The starting design was a 66-residue minibinder, a short strand followed by three helices, set against a GNAT family acetyltransferase from Enterococcus.

Target sequence: MIKQGTFYKLEQTFPEESAYTYYGLYRKEQTIQAYIVGYCFDGETLEATIVAPNVGPFFEELVQELEKQAALWGMKEVFLVMDDKQSVGLNYFNRQGIVPAFSEQYLVFQRETYSQALAKLTLLRPQVADLDSLARLLEGTPLPEDLQRTLIYKENNQLLATLRLDHFENEWGIYGFVVTKTQRGRGLGRQVLQSALRMILENSASATIFLEVETENQAALHLYQTEGFQVRNQYNYYQIL

Starting binder: MTERFSSSRKGLSAEARSKRDEFRPFRRYFNQSSFEKLKKLFKENPDKTLKELLKPARKLYNLFFS

Every structure and outcome here was computed, and none was measured in an experiment.

The binder's strand paired with the target's backbone around V179, and the following loop ran past target F177 and E212. The first helix presented arginines to target E47, E104 and E212, the second laid hydrophobic side chains against target I32 and Y35, and the third made little contact. Each round edited the best design so far, called the parent.

## Round 1: positions 8 and 19

The edits were S to N at position 8, whose backbone hydrogen-bonded to target E214, and K to V at position 19, which rested on target F41. The modelled interface was essentially unchanged, and the parent stayed. Both contacts survived, probably because neither required that particular side chain.

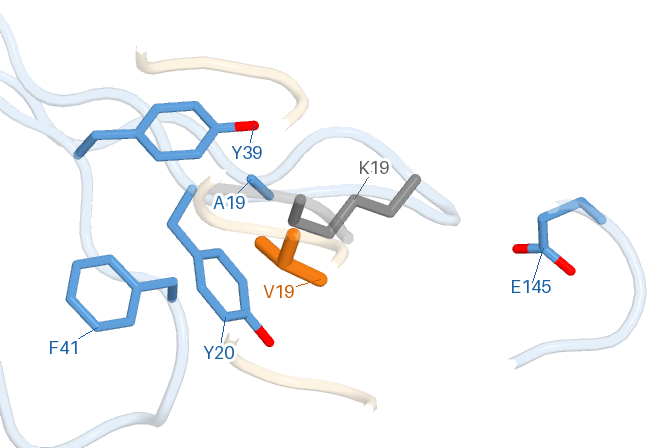
K to V at position 19 near target Y39 and F41, with the old side chain gray, the new one orange and target residues blue. Only one of the repeated predictions is pictured each time, with dashes for its possible hydrogen bonds; only those that persist from model to model count as bonds in the text.

## Round 2: position 55

K to R at position 55 altered a third-helix residue with no lasting target contact. The modelled interface held level, so the edit was dropped. Arginine preserved the charge and only grazed target Y23.

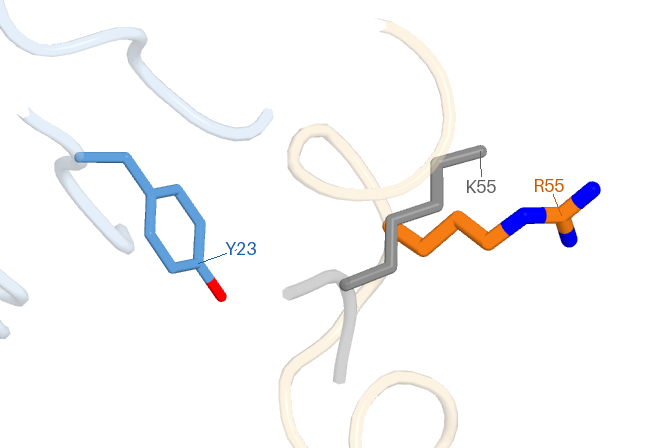
K to R at position 55, beside target Y23.

## Round 3: positions 4, 20, 30 and 32

This round combined R to A at position 4, R to E at 20, F to D at 30 and Q to V at 32. Binder R4 had formed a salt bridge with target E139, and R20 with target E47 and E104. Binder F30 had leaned on target Y35 and V37, while Q32 brushed target P53.

The modelled interface deteriorated sharply, and the edits were discarded. The binder could no longer be placed reliably. Putting one carboxylate among glutamates and another on a hydrophobic patch could explain this, though neither edit was isolated.

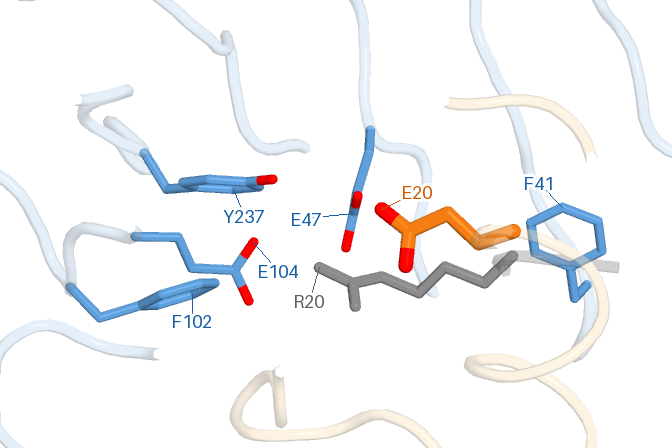
R to E at position 20, with target F41, E47, E104 and Y237.

## Round 4: position 63

L to R at position 63 changed a tail residue that had no regular partner on the target. It made no real difference to the modelled interface, and the parent remained. The arginine found no steady partner either.

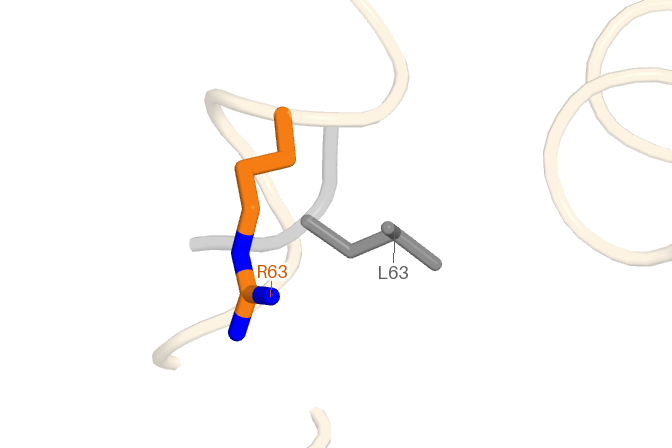
L to R at position 63, with no target residue near enough to draw.

## Round 5: positions 4 and 18

R to E at position 4 reversed the charge facing target E139, and S to T at position 18 enlarged a residue touching target L143 and D146. The modelled interface stayed about the same, and neither edit was kept.

Binder T18 still hydrogen-bonded to target D146. Binder E4 lost the salt bridge but retained a backbone hydrogen bond to target N217, suggesting that the arginine side chain was dispensable.

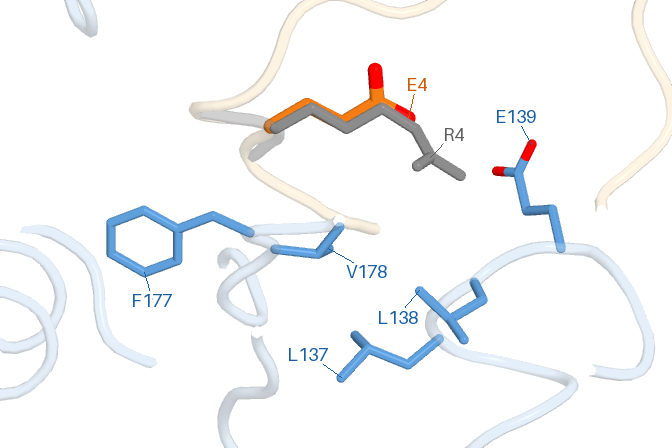
R to E at position 4, near target L138, E139 and V178.

## Round 6: positions 5 and 55

F to D at position 5 replaced a ring nestled among target F177, V179, A220 and L223, while K to Q at position 55 changed an unengaged residue. The modelled interface neither improved nor deteriorated appreciably, leaving the parent in place.

The binder shifted, and its D5 hydrogen-bonded to the backbone of target G176. The contacts do not readily explain why losing the ring cost so little.

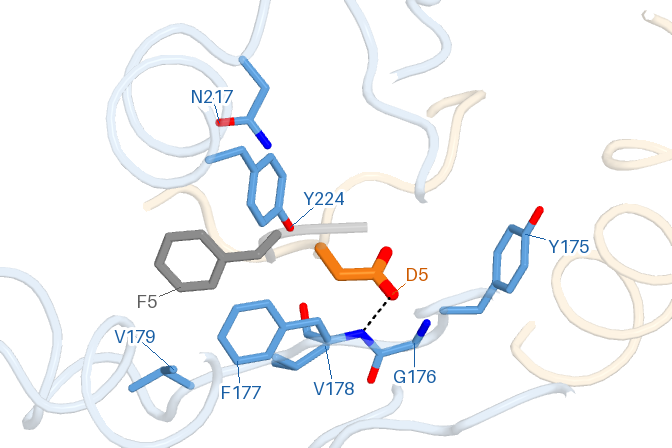
F to D at position 5, with target G176, F177, V179 and Y224.

## Round 7: positions 4 to 7

The edits were R to S at position 4, F to L at 5, S to T at 6 and S to A at 7. Binder R4 had reached target E139, F5 and S6 had met target F177, and S7 had hydrogen-bonded to target E104. The modelled interface improved, and all four edits entered the new parent.

Backbone bonds to target F177, E212 and N217 persisted. Binder T6 now touched target I174, and A7 fitted against target E104, E212 and V213. The segment may have sat more snugly, but no single edit can take the credit.

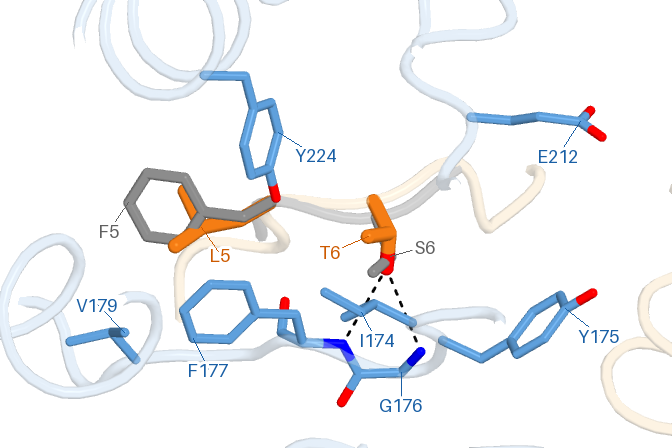
F to L at position 5 and S to T at position 6, with target I174, G176, F177 and Y224.

## Round 8: positions 6 and 20

T to K at position 6 replaced the threonine against target I174 and F177, and R to Y at position 20 replaced the arginine bridging target E47 and E104. A large deterioration of the modelled interface followed, so the parent stood.

Binder K6 lost touch with target I174. Binder Y20 kept a hydrogen bond to target Y237 but could not form salt bridges. Poorer loop fit, lost charge pairing or both may have been responsible.

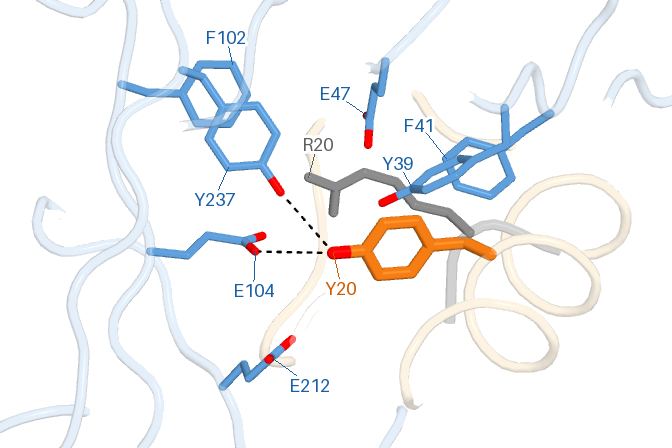
R to Y at position 20, among target Y39, F41, E47, E104 and Y237.

## Round 9: positions 7, 20, 35 and 61

Here the edits were A to M at position 7, R to M at 20, F to Y at 35 and Y to H at 61. Binder A7 and R20 had both contacted target E104, F35 had covered the patch around target V51, and Y61 had met target F168. The modelled interface deteriorated badly, and nothing was carried forward.

Binder M7 and Y35 largely held their places, while H61 made only faint contact. Binder M20 retained just target F41. Its missing salt bridges are a plausible cause, although the other edits may have contributed.

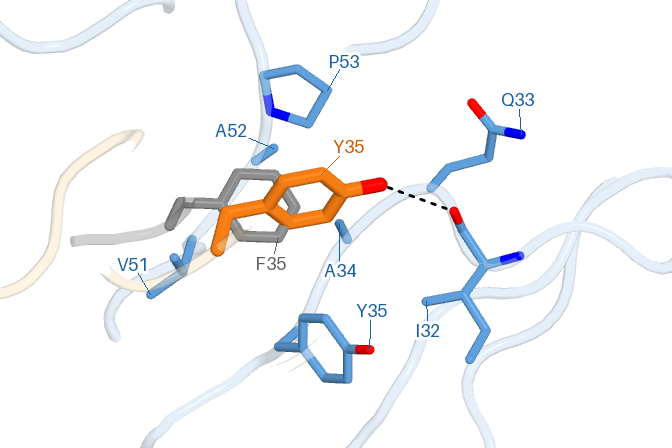
F to Y at position 35, with target I32, Y35, V51 and P53.

## Round 10: positions 30 and 63

F to L at position 30 trimmed a residue lying on target Y23, Y35 and V37, and L to R at position 63 revisited the free tail. Together they improved the modelled interface and became part of the parent.

Binder L30 settled against target Y35, V37 and T49, and R63 reached target F168. Binder R28 also gained a salt bridge to target E212. The tail edit had been neutral alone, which hints that leucine's fit mattered, but that test used a different parent.

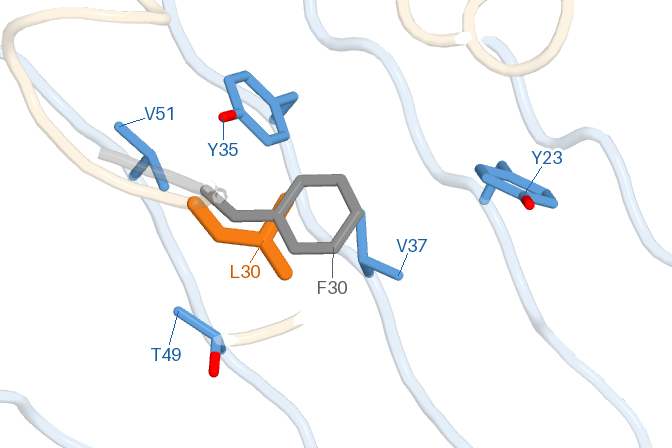
F to L at position 30, near target Y23, Y35, V37 and T49.

## Round 11: positions 5 and 28

L to E at position 5 came with R to L at position 28. Binder L5 had lain along target F177, while R28 touched target Y106, F210 and Y235 and paired with E212. The modelled interface deteriorated steeply, and the pair was rejected.

Binder E5 disengaged, the strand lost its backbone bonds to target V179 and K181, and binder L28 kept only target Y106. Either the loosened strand or the missing arginine could account for the decline.

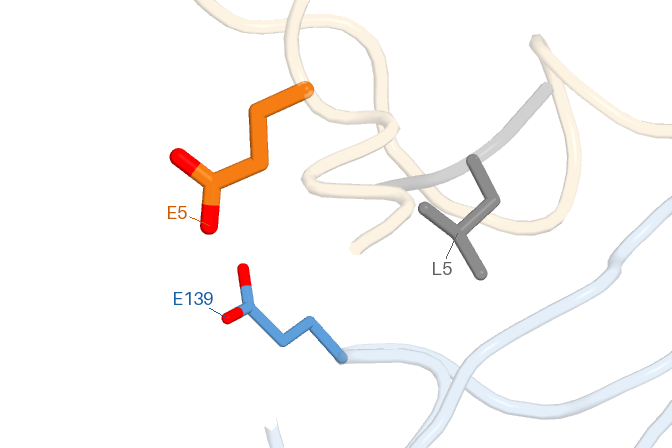
L to E at position 5 near target E139, with the old binder overlaid on the new pose.

## Round 12: position 26

F to Y at position 26 added a hydroxyl to a ring that only skimmed target V37. The modelled interface deteriorated, so phenylalanine stayed. Binder Y26 had no stable contact, and nearby L30 lost target Y35. The hydroxyl may have unsettled the local packing.

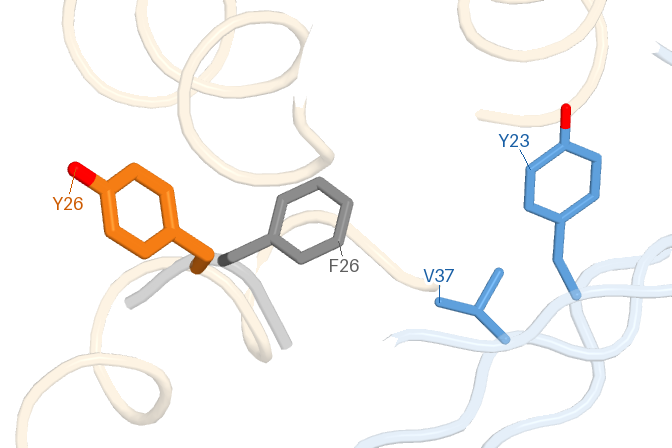
F to Y at position 26, with target Y23 and V37.

## Round 13: position 19

K to R at position 19 changed a side chain resting on target Y39. The modelled interface deteriorated, and the parent kept its lysine. Arginine lay against target Y20 and F41 instead, and some distant contacts slipped. With charge conserved, shape was the likelier cause.

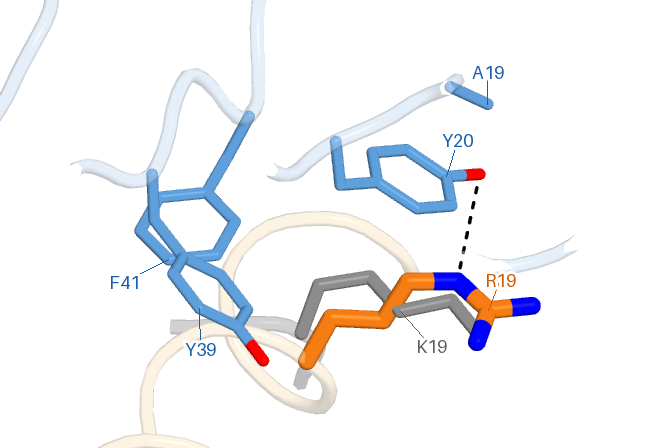
K to R at position 19, beside target Y20, Y39 and F41.

## Round 14: positions 26 and 29

F to Y at position 26 was paired with Y to M at position 29. The old rings had lightly touched target V37 and Y35, respectively. The modelled interface deteriorated, and both edits were set aside.

Neither new residue engaged the target, and binder L30 again lost target Y35. The edit at 26 may be explanation enough, given its effect alone.

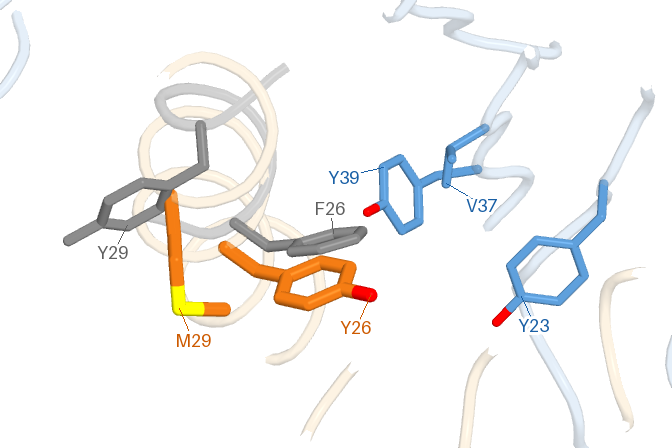
F to Y at position 26 and Y to M at position 29, with target Y23, V37 and Y39.

## Round 15: positions 2, 5, 9 and 51

The edits were T to I at position 2, L to K at 5, R to Q at 9 and K to M at 51. Binder T2 had touched target L137 and V178, L5 target F177, R9 target E47 and E77, and K51 target Y23. The modelled interface deteriorated severely, and the parent was retained.

The pose moved and the strand's pairing broke. Binder I2 took over the site at target F177 and Y224, which K5 had left. That site apparently preferred a hydrophobic occupant.

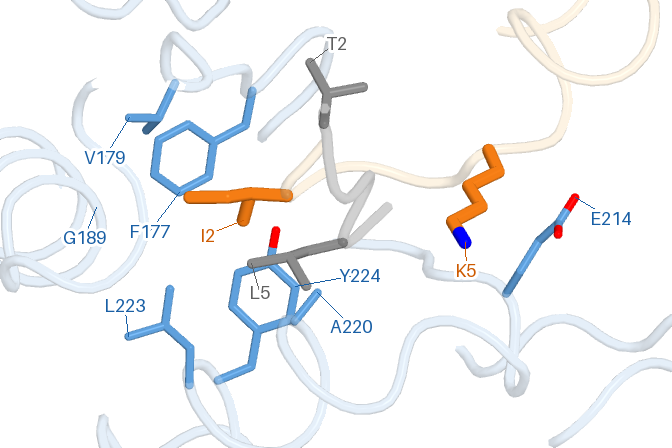
T to I at position 2 and L to K at position 5 near target F177, L223 and Y224, with the old binder overlaid on the new pose.

## Round 16: position 24

R to E at position 24 reversed a charge paired with target E104 and E212. The modelled interface deteriorated greatly, and the edit was abandoned. No dependable pose emerged, most likely because attraction to those glutamates had become repulsion.

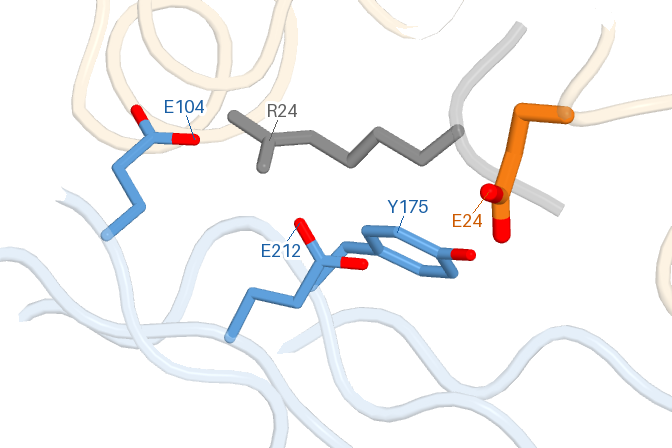
R to E at position 24, overlaid on the parent's pose beside target E104, Y175 and E212.

## Round 17: positions 2, 9, 38 and 51

This round made T to S at position 2, R to Q at 9, L to V at 38 and K to P at 51. In order, the old residues had contacted target L137 and V178, E47 and E77, I32 and Y35, and Y23. The modelled interface was little changed, and the parent carried on.

Binder S2 bonded to the backbone of target L137, V38 kept target Y35, and P51 met target F14 and Y23. Binder Q9 gave up the salt bridges, suggesting that they were inessential or offset by new third-helix contacts.

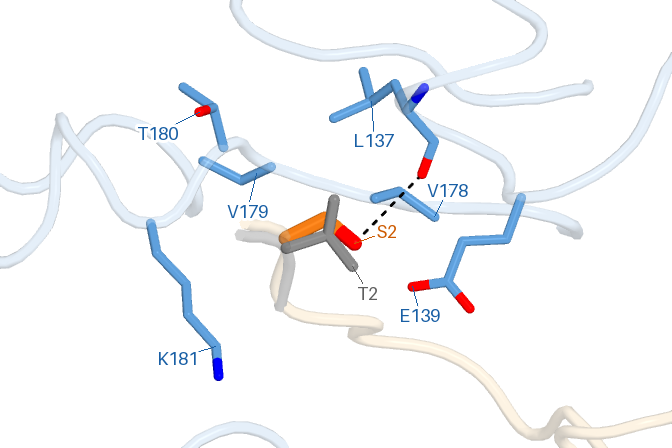
T to S at position 2, with target L137, E139 and V178.

## Round 18: position 32

Q to L at position 32 replaced a residue hydrogen-bonded to the backbone of target A52. The modelled interface improved, and the edit was kept. Leucine nestled against target P53 and Q86, so nonpolar contact seems to have been worth more here than the hydrogen bond.

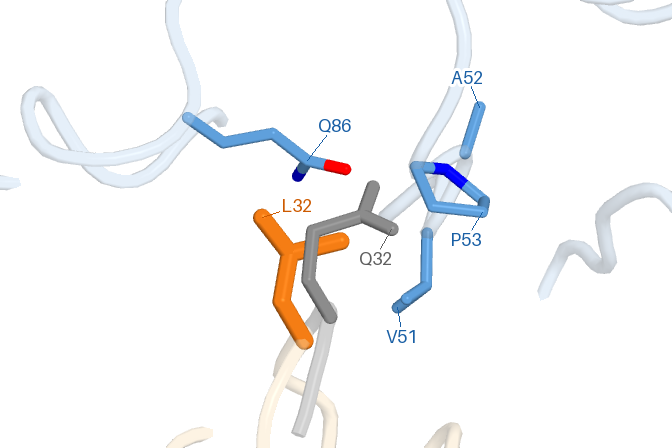
Q to L at position 32, near target A52, P53 and Q86.

## The final design

Round 18 gave the best design overall, with a modelled interface greatly improved over the start. It carried S4, L5, T6 and A7 from round 7, L30 and R63 from round 10, and L32.

Final binder: MTESLTASRKGLSAEARSKRDEFRPFRRYLNLSSFEKLKKLFKENPDKTLKELLKPARKLYNRFFS

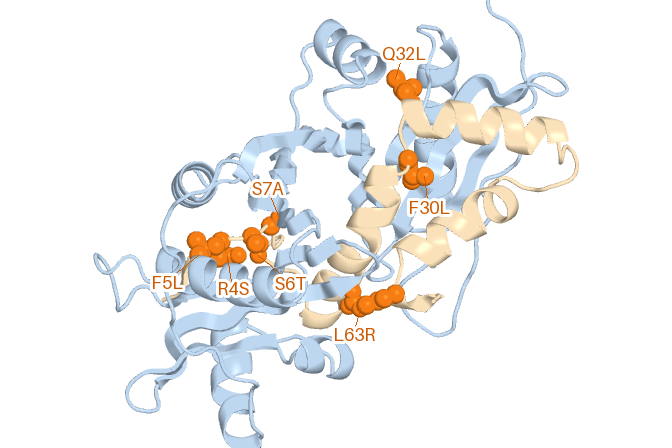
The whole final complex, with the target pale blue, the binder pale orange and side chains that differ from the start as orange spheres.

## What this target wants

The predictions favor arginines on the binder's first helix, facing target E47, E104 and E212. The evidence is clearest at position 24, where charge reversal alone was very damaging. Every design that replaced binder R20 or R28 also fared far worse, though always with other edits present. The arginines at 4 and 9 appeared more expendable.

They also favor a strand paired with the target's backbone, leading into compact residues such as binder S4, L5, T6 and A7. Position 5 seems best kept hydrophobic: glutamate and lysine accompanied a dislodged strand, although aspartate was tolerated in an earlier parent with a shifted pose.

On the surface around target Y35, V37 and P53, the predictions favor nonpolar side chains at binder positions 30, 32 and 35, with leucine at 32 the best-supported edit. They argue against acidic residues facing the target's glutamates, and against two seemingly mild edits, tyrosine at 26 and arginine at 19.